# Mutational analysis of an antibody Fv designed against porcine PSP-I

The target is major seminal plasma glycoprotein PSP-I of Sus scrofa: LDYHACGGRLTDDYGTIFTYKGPKTECVWTLQVDPKYKLLVSIPTLNLTCGKEYVEILEGAPGSKSLGKFCEGLSILNRGSSGMTVKYKRDSGHPASPYEIIFLRDSQG

The starting design is an antibody Fv: VH: QITLKESGPTLVKPTQTLTLTCTFSGFSLSTILEFISWIRQPPGKALEWLASINFIDVKYYNPSLKSRLTVTKDTSKNQVVLTMTNMDPVDTATYYCARAYRLRLDYWGQGTLVTVSS VL: DIQMTQSPSSLSTSVGDRVTITCRASQDIDNYVAWYQQKPGKAPKLLIYDADTLESGVASRFSGSGSGTDFTFTISSLQPEDVATYFCQQTKSFSTTFGQGTKLEIK

Modelled complex:
């Protein structure tokens, strides 16, 4: 599925989170699959404005261990639990840079 | 320019293990949503998905056949290998490998007919 | 396991006719349906994905529609080269499944 909204609960087995182009400066997506599986979050190419924007990936639900805050990079890949969290934040007044964040249910439980 | 080609035996005896190799070119598996998938089609029958693998070894198997299937890859050779154990005459089919993106199969090999008989 | 029930199983019609083929999913699959054409002795060819999106290079006489559980594939004006078997695939679940196919012939 293709997701364009700022945040939400995503329960599909795979999908892509695209740049939110509205006024909100912080978006939180919670990803949930069947508890017997794990999730993968991948960002093949990330080119945000460092210091002004970032994507953060959490291993589980909001408040869980951060796997990293990213503003740029190639082949970013993180494995987490059956319920991962993706956050995007930008400074007020800074326009959103393009991003595509991919998730996939891992075959390993 | 994207191509996939299946190779392996065309005749297998009952109880034997089938090993098929998919050799692909013109693309590399670069995202987690790209898979090489194996699909079979008995003569005159419906397609049946067998197994899929992506570039980081995420693997999926048809649940009804999972105990008989193994899929592996050799990234250095752009090859994916399917192994199917305990072959039976009902497994006679054309076996295809294909590229999957978001589960849709946009490029297919020509297929190889595998006949299972004594 | 999501089953795809396709109808009709075969269809014979004339060049220039409108052709309609349907698939029904055993559960809600949103718009995650692909349609394929398979000519005798050949591998399938992807025509449509996400229910209504035409694959690049596919003739505009092919179209698809539907959401939820009921999906339709249409050839607006049948051409001689469209003789083939057509089938749907659900792409919602990793345990992807196919319809049994519709064999299309010309009278």
């Amino acid at each position: 599925l293709d997701y364009h909204a700022c945040g939400g609960r995503l329960t599909d087995d795979y999908g892509t989170i695209f740049t939110y182009k509205g006024p909100k400066t912080e978006c939180v997506w919670t990803l949930q699959v069947d508890p017997k599986y794990k999730l993968l979050v991948s960002i093949p190419t990330l080119n945000l404005t460092c210091g002004k924007e970032y994507v953060e990936i959490l291993e589980g639900a909001p408040g869980s261990k951060s796997l990293g805050k990213f503003c740029e990079g190639l082949s970013i890949l993180n494995r987490g639990s059956s319920g991962m969290t993706v956050k995007y934040k930008r400074d007020s007044g800074h326009p959103a840079s393009p991003y595509e964040i991919i998730f996939l249910r891992d075959s390993q439980g | 320019q994207i191509t996939l080609k299946e190779s392996g035996p065309t005749l297998v005896k009952p109880t034997q293990t089938l090993t098929l190799t998919c050799t692909f070119s013109g693309f590399s598996l670069s995202t987690i949503l790209e898979f090489i998938s194996w699909i079979r089609q008995p003569p005159g029958k419906a397609l049946e998905w067998l197994a899929s693998i992506n570039f980081i070894d995420v693997k999926y198997y048809n649940p009804s056949l999972k105990s008989r299937l193994t899929v592996t890859k050799d990234t250095s050779k752009n090859q994916v290998v399917l192994t199917m154990t305990n072959m039976d005459p009902v497994d006679t089919a054309t076996y295809y490998c294909a590229r999957a993106y978001r589960l849709r199969l946009d490029y297919w090999g020509q297929g190889t007919l595998v006949t299972v008989s004594s | 396991d999501i089953q795809m029930t396709q109808s009709p199983s075969s269809l014979s019609t004339s060049v220039g006719d409108r052709v309609t083929i349907t698939c029904r999913a055993s559960q809600d699959i949103d718009n995650y349906v692909a349609w394929y054409q398979q000519k005798p002795g050949k591998a399938p060819k992807l025509l449509i994905y996400d229910a209504d999106t035409l694959e690049s290079g596919v003739a505009s006489r092919f179209s698809g529609s539907g959401s939820g559980t009921d999906f339709t594939f249409t050839i607006s004006s049948l051409q001689p080269e469209d003789v083939a078997t057509y089938f749907c695939q659900q792409t919602k679940s990793f345990s992807t499944t196919f319809g049994q196919g519709t064999k299309l012939e010309i009278k």

The site on PSP-I centres on a largely hydrophobic patch of strands that carries Tyr14, Leu40, Leu77, Ile102 and Leu104, with Thr16, Ser42, Arg79 and Arg105 as polar neighbours. Adjoining loops contribute Leu1, Ser107 and the acidic Asp2, Asp12, Asp13 and Asp106.

Binder residues are marked HC (heavy chain) or LC (light chain), and unmarked residues belong to the target. Numbering runs sequentially along each chain and follows no antibody scheme. All structures and outcomes here are computed predictions, and none comes from an experiment. Each trial is made on, and compared with, the best design so far, called the template.

1. HC Val58→Ile enlarges a CDR-H2 residue that only grazes Leu40 and the stretch from Leu104 to Ser107. The variant ranks about level with the template and is not kept. Isoleucine rests against Leu104 and Asp106, but HC Phe35 loses Leu104 and HC Arg102 loses Tyr14, so gains and losses may cancel.

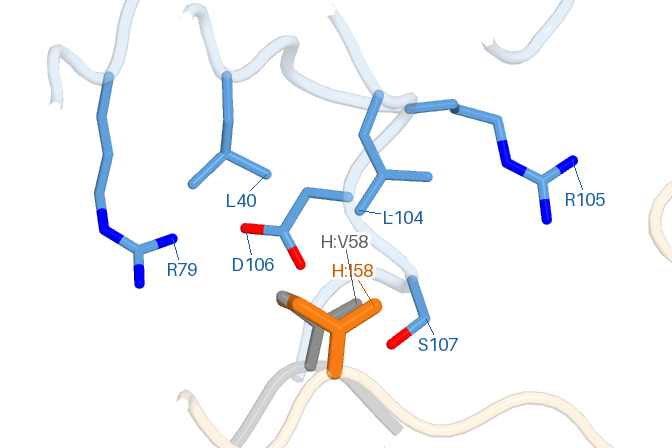
HC Val58→Ile near target Leu40, Arg79 and Leu104 to Ser107, with the old side chain gray, the new one orange and target residues blue. The close-ups each come from a single predicted structure, whose polar contacts are dashed; the discussion ignores those that don't recur across predictions.

2. In HC Leu33→Met + HC Ile56→Tyr, the original leucine lies against Tyr14, Ile102 and Leu104, and the isoleucine against Leu77. The result is a slightly poorer predicted binder, and the template stands. Methionine gives up Leu104, while tyrosine keeps Leu77 and hydrogen-bonds through its backbone to Arg79. Backbone bonds from HC Lys59 to Ser107 and from HC Arg102 to Tyr14 disappear. These losses may outweigh the added contacts, although neither mutation can be blamed alone.

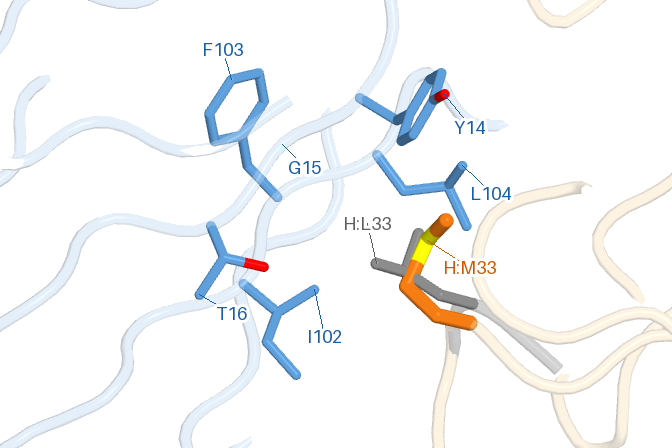
HC Leu33→Met with target Tyr14 to Thr16 and Ile102 to Leu104.

3. HC Arg102→Ile replaces a CDR-H3 residue that forms a salt bridge with Asp2, hydrogen-bonds to Thr16 and holds Tyr14 by both packing and a backbone bond. The mutation is predicted to destabilize the complex and is set aside. The Fv adopts a different pose, with the isoleucine against Leu40. An aliphatic side chain offers neither charge nor hydrogen-bond donors, which suggests that arginine's polar contacts help to orient the antibody.

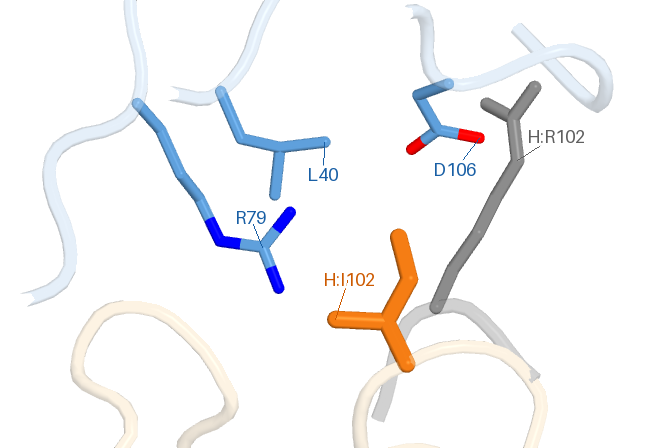
HC Arg102→Ile with target Leu40, Arg79 and Asp106, the template being superposed on the variant's pose.

4. HC Tyr60→His alters a CDR-H2 residue that hydrogen-bonds to the Arg105 backbone and leans on Ser107. This variant ranks better and becomes the template. Histidine preserves the backbone bond, adds a second bond to Arg105 and lies against that residue. Nearby, HC Ile56 reaches Leu40, and HC Val58 meets Leu104 and Asp106. A smaller polar side chain plausibly lets the whole loop settle closer to the target.

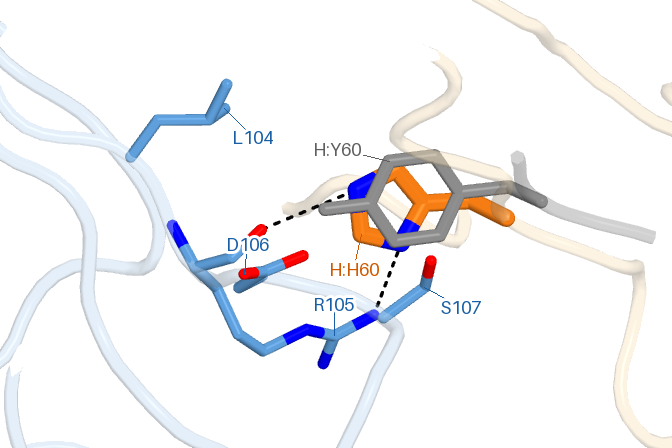
HC Tyr60→His beside target Leu104, Arg105, Asp106 and Ser107.

5. HC Asn54→Tyr + HC Lys59→Tyr places two rings in CDR-H2, where the asparagine only brushes Leu104 and the lysine backbone bonds to Ser107. The pair gives a far poorer predicted binder and is dropped. HC Tyr54 now presses on Leu104 and the Ser107 bond survives, but HC Val58 loses Leu104 and Asp106, and HC Leu33 loses Tyr14. New contacts arise outside the site, at Phe18, Pro44 and Gly109. The added bulk may push the binder out of its close fit, though the share of each tyrosine is unknown.

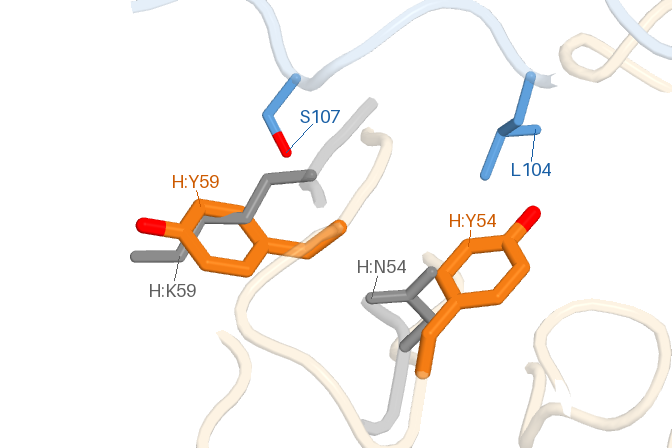
HC Asn54→Tyr + HC Lys59→Tyr with target Leu104 and Ser107.

6. HC Ile32→Phe + HC Leu33→Tyr changes two CDR-H1 residues that both cover Ile102 and Leu104, the first also touching Leu40 and Ser42, the second Tyr14. Predicted binding is essentially unchanged, so the template remains. Phenylalanine gains Pro44 and Leu77 but leaves Ile102. Tyrosine leaves Leu104 and hydrogen-bonds to Thr16 and the Gly15 backbone. With some CDR-H2 contacts also lost, the rings appear to redistribute the interface without improving it.

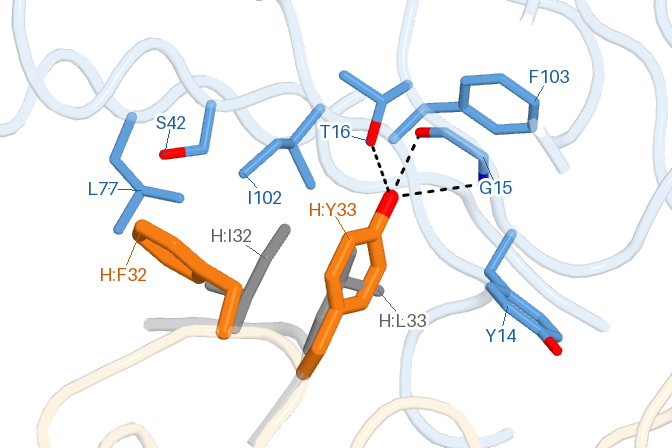
HC Ile32→Phe + HC Leu33→Tyr among target Tyr14, Gly15, Thr16, Ser42, Leu77 and Ile102.

7. LC Phe94→His concerns a CDR-L3 residue that contacts Asp13, Tyr14, Leu104 and Arg105 and bonds to Asp13 through its backbone. The variant ranks much as the template does and is not adopted. Histidine retains all these contacts and adds a bond to the Asp13 backbone, while HC Ile56 loses Leu40 and HC His60 loses part of its contact with Arg105. The position seems not to require a strongly hydrophobic ring.

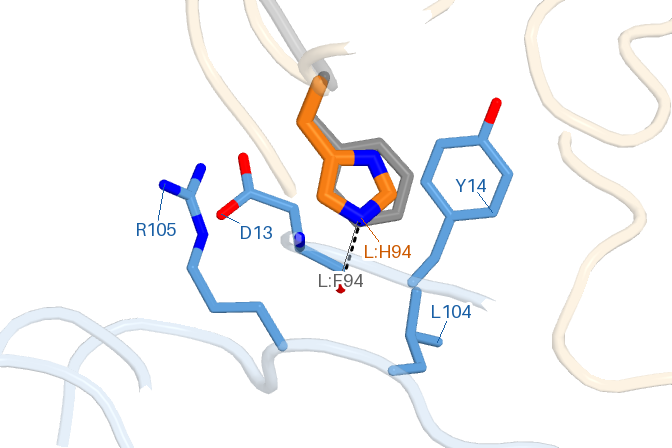
LC Phe94→His with target Asp13, Tyr14, Leu104 and Arg105.

8. HC Ile56→Gln + HC Arg102→Met exchanges the isoleucine that touches Leu40 and Leu77 and the arginine that engages Asp2, Tyr14 and Thr16. It ranks far worse and is discarded. No reliable pose emerges, so new contacts cannot be assigned. Loss of the arginine is a likely cause in view of trial 3, but a polar glutamine facing two leucines may contribute.

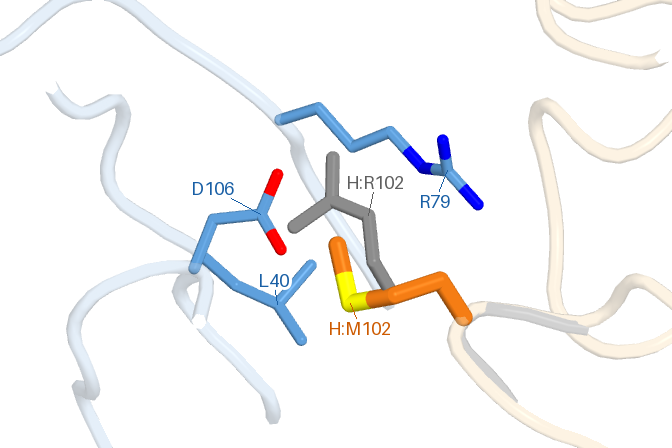
HC Arg102→Met with target Leu40, Arg79 and Asp106, the template being overlaid on the variant's pose.

9. HC Lys59→Asn + LC Ser93→His affects a backbone bond from the lysine to Ser107 and a hydrogen bond from the serine to Asp13. The predicted stability of the complex hardly moves, and neither mutation is kept. Asparagine maintains the Ser107 bond, as suits a main-chain interaction, whereas histidine makes only glancing contact with Asp13. The serine's bond therefore appears dispensable.

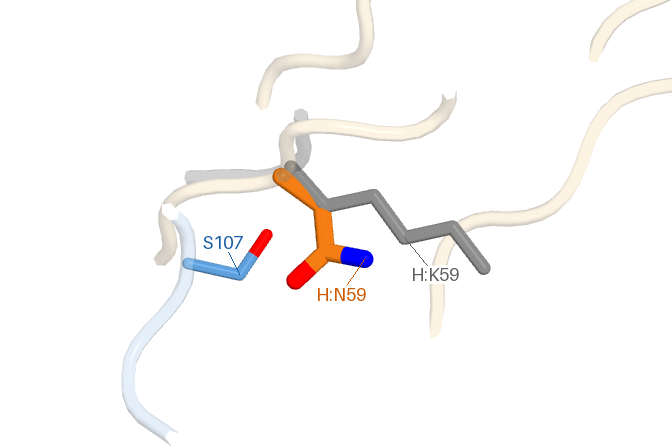
HC Lys59→Asn next to target Ser107.

10. In HC Asp57→Tyr + HC His60→Glu, the aspartate scarcely reaches Ser107, while the histidine bonds to and lies against Arg105. The variant is a comparable predicted binder, leaving the template in place. Tyrosine finds no lasting partner. Glutamate forms a salt bridge with Arg105 and bonds to the Ser107 backbone, but it also approaches Asp106, whose repulsion may offset the gain.

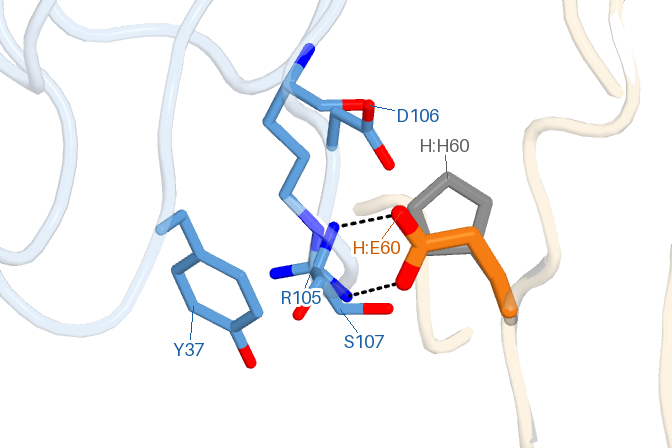
HC His60→Glu with target Tyr37, Arg105, Asp106 and Ser107.

11. LC Tyr32→Lys + LC Phe94→Val removes two rings: the tyrosine touches Leu1 and bonds to the Asp2 backbone, and the phenylalanine contacts Asp13, Tyr14, Leu104 and Arg105. Together the mutations are predicted to stabilize the complex, and both enter the template. Lysine retains only Leu1, valine keeps Asp13 and Arg105, and HC His60 shifts its packing from Arg105 to Leu104. These contacts do not readily explain the gain. A positive charge near the acidic loops or reduced crowding could help, but the two mutations are not separated.

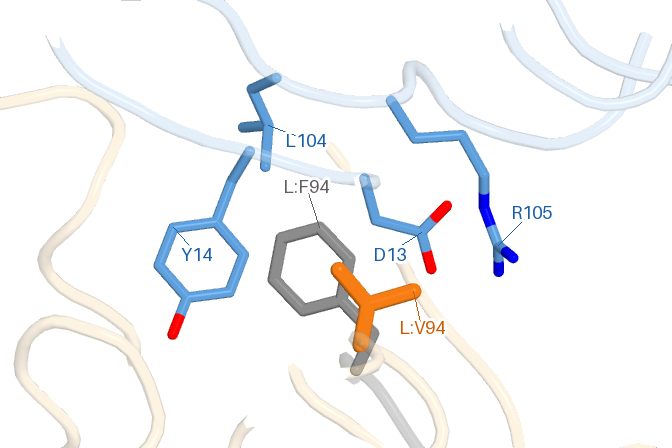
LC Phe94→Val with target Asp13, Tyr14, Leu104 and Arg105.

12. LC Thr53→Asn changes a CDR-L2 residue with no persistent target contact. The ranking stays about the same, as does the template. Asparagine is equally unengaged, and although some heavy-chain contacts rearrange, the position probably lies too far from the target to matter.

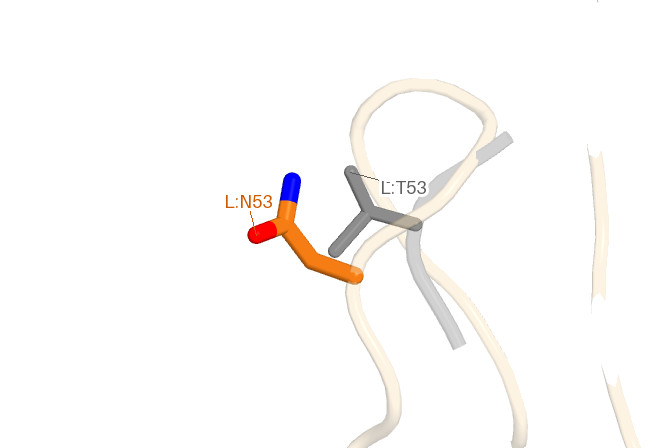
LC Thr53→Asn, with no target residue near enough to be drawn.

13. HC Leu103→Met + LC Lys32→Arg makes conservative changes to residues touching Tyr14 and Leu1, respectively. The variant ranks slightly better and is carried forward. Both contacts persist, and arginine adds a salt bridge with Asp2. That bridge may help, but so may the fit of a flexible methionine against the Tyr14 ring.

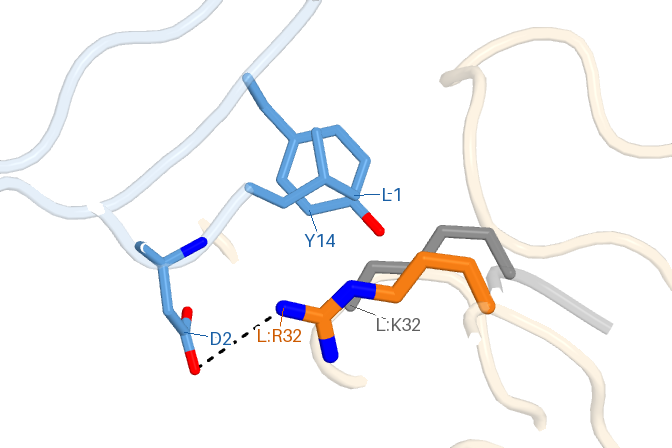
LC Lys32→Arg with target Leu1, Asp2 and Tyr14.

14. HC Lys59→Leu + LC Arg32→Asn replaces the lysine whose backbone bonds to Ser107 and the arginine that meets Leu1 and Asp2. Little change in binding is predicted, and the template is retained. Leucine only skims Ser107, and asparagine keeps Leu1 without the salt bridge. Either the bridge contributes little, or its loss is balanced by new packing elsewhere and by the separation of LC Asp30 from the like-charged Asp12.

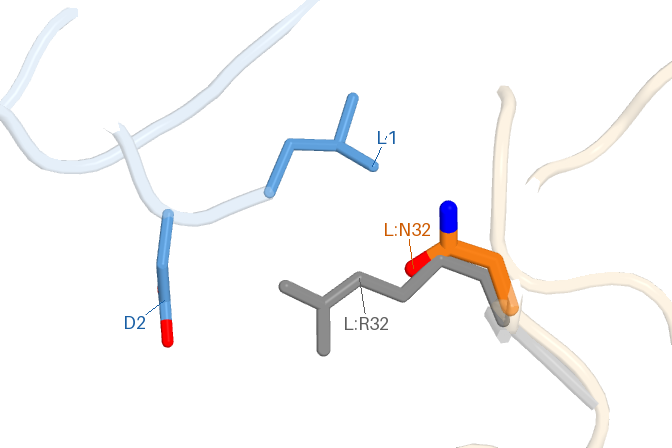
LC Arg32→Asn with target Leu1 and Asp2.

The best design overall is that of trial 13: VH: QITLKESGPTLVKPTQTLTLTCTFSGFSLSTILEFISWIRQPPGKALEWLASINFIDVKHYNPSLKSRLTVTKDTSKNQVVLTMTNMDPVDTATYYCARAYRMRLDYWGQGTLVTVSS VL: DIQMTQSPSSLSTSVGDRVTITCRASQDIDNRVAWYQQKPGKAPKLLIYDADTLESGVASRFSGSGSGTDFTFTISSLQPEDVATYFCQQTKSVSTTFGQGTKLEIK

It differs from the start by HC Tyr60→His + HC Leu103→Met + LC Tyr32→Arg + LC Phe94→Val. It is a far better predicted binder than the starting design, and its interface is modelled with confidence.

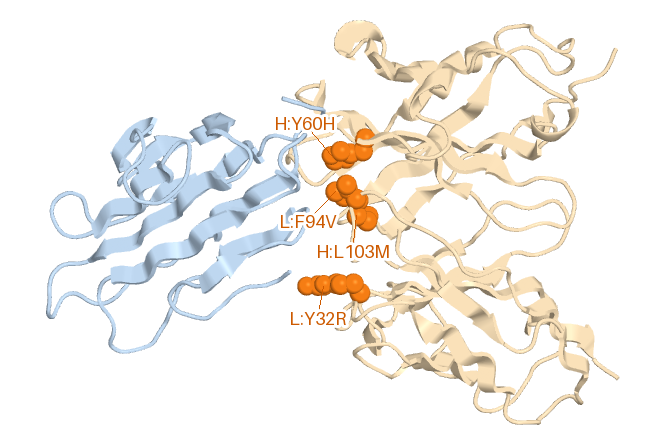
The final complex, with the target pale blue, the binder pale orange and side chains that differ from the start as orange spheres.

The predictions favor a binder that covers the hydrophobic strands of PSP-I and meets the acidic loops with polar or basic groups. HC Arg102, which links Asp2, Tyr14 and Thr16, is the clearest requirement. Nonpolar side chains at HC 32, 33, 35, 56, 58 and 103 cover the central patch, and the larger ones tried at HC 32, 33, 56 and 58 bring no advantage. HC 60 favors a polar residue smaller than tyrosine facing Arg105, with histidine the best supported.

In the light chain, the favored combination is a polar, non-aromatic residue at LC 32 with a compact valine at LC 94, while LC Thr91 bonds to Tyr14 and LC Lys92 pairs with Asp12. HC 57, LC 53 and LC 93 appear tolerant, as does HC 59 toward asparagine or leucine. The predictions argue against replacing HC Arg102 with an uncharged hydrophobic residue, and against crowding CDR-H2 with tyrosines at both HC 54 and HC 59.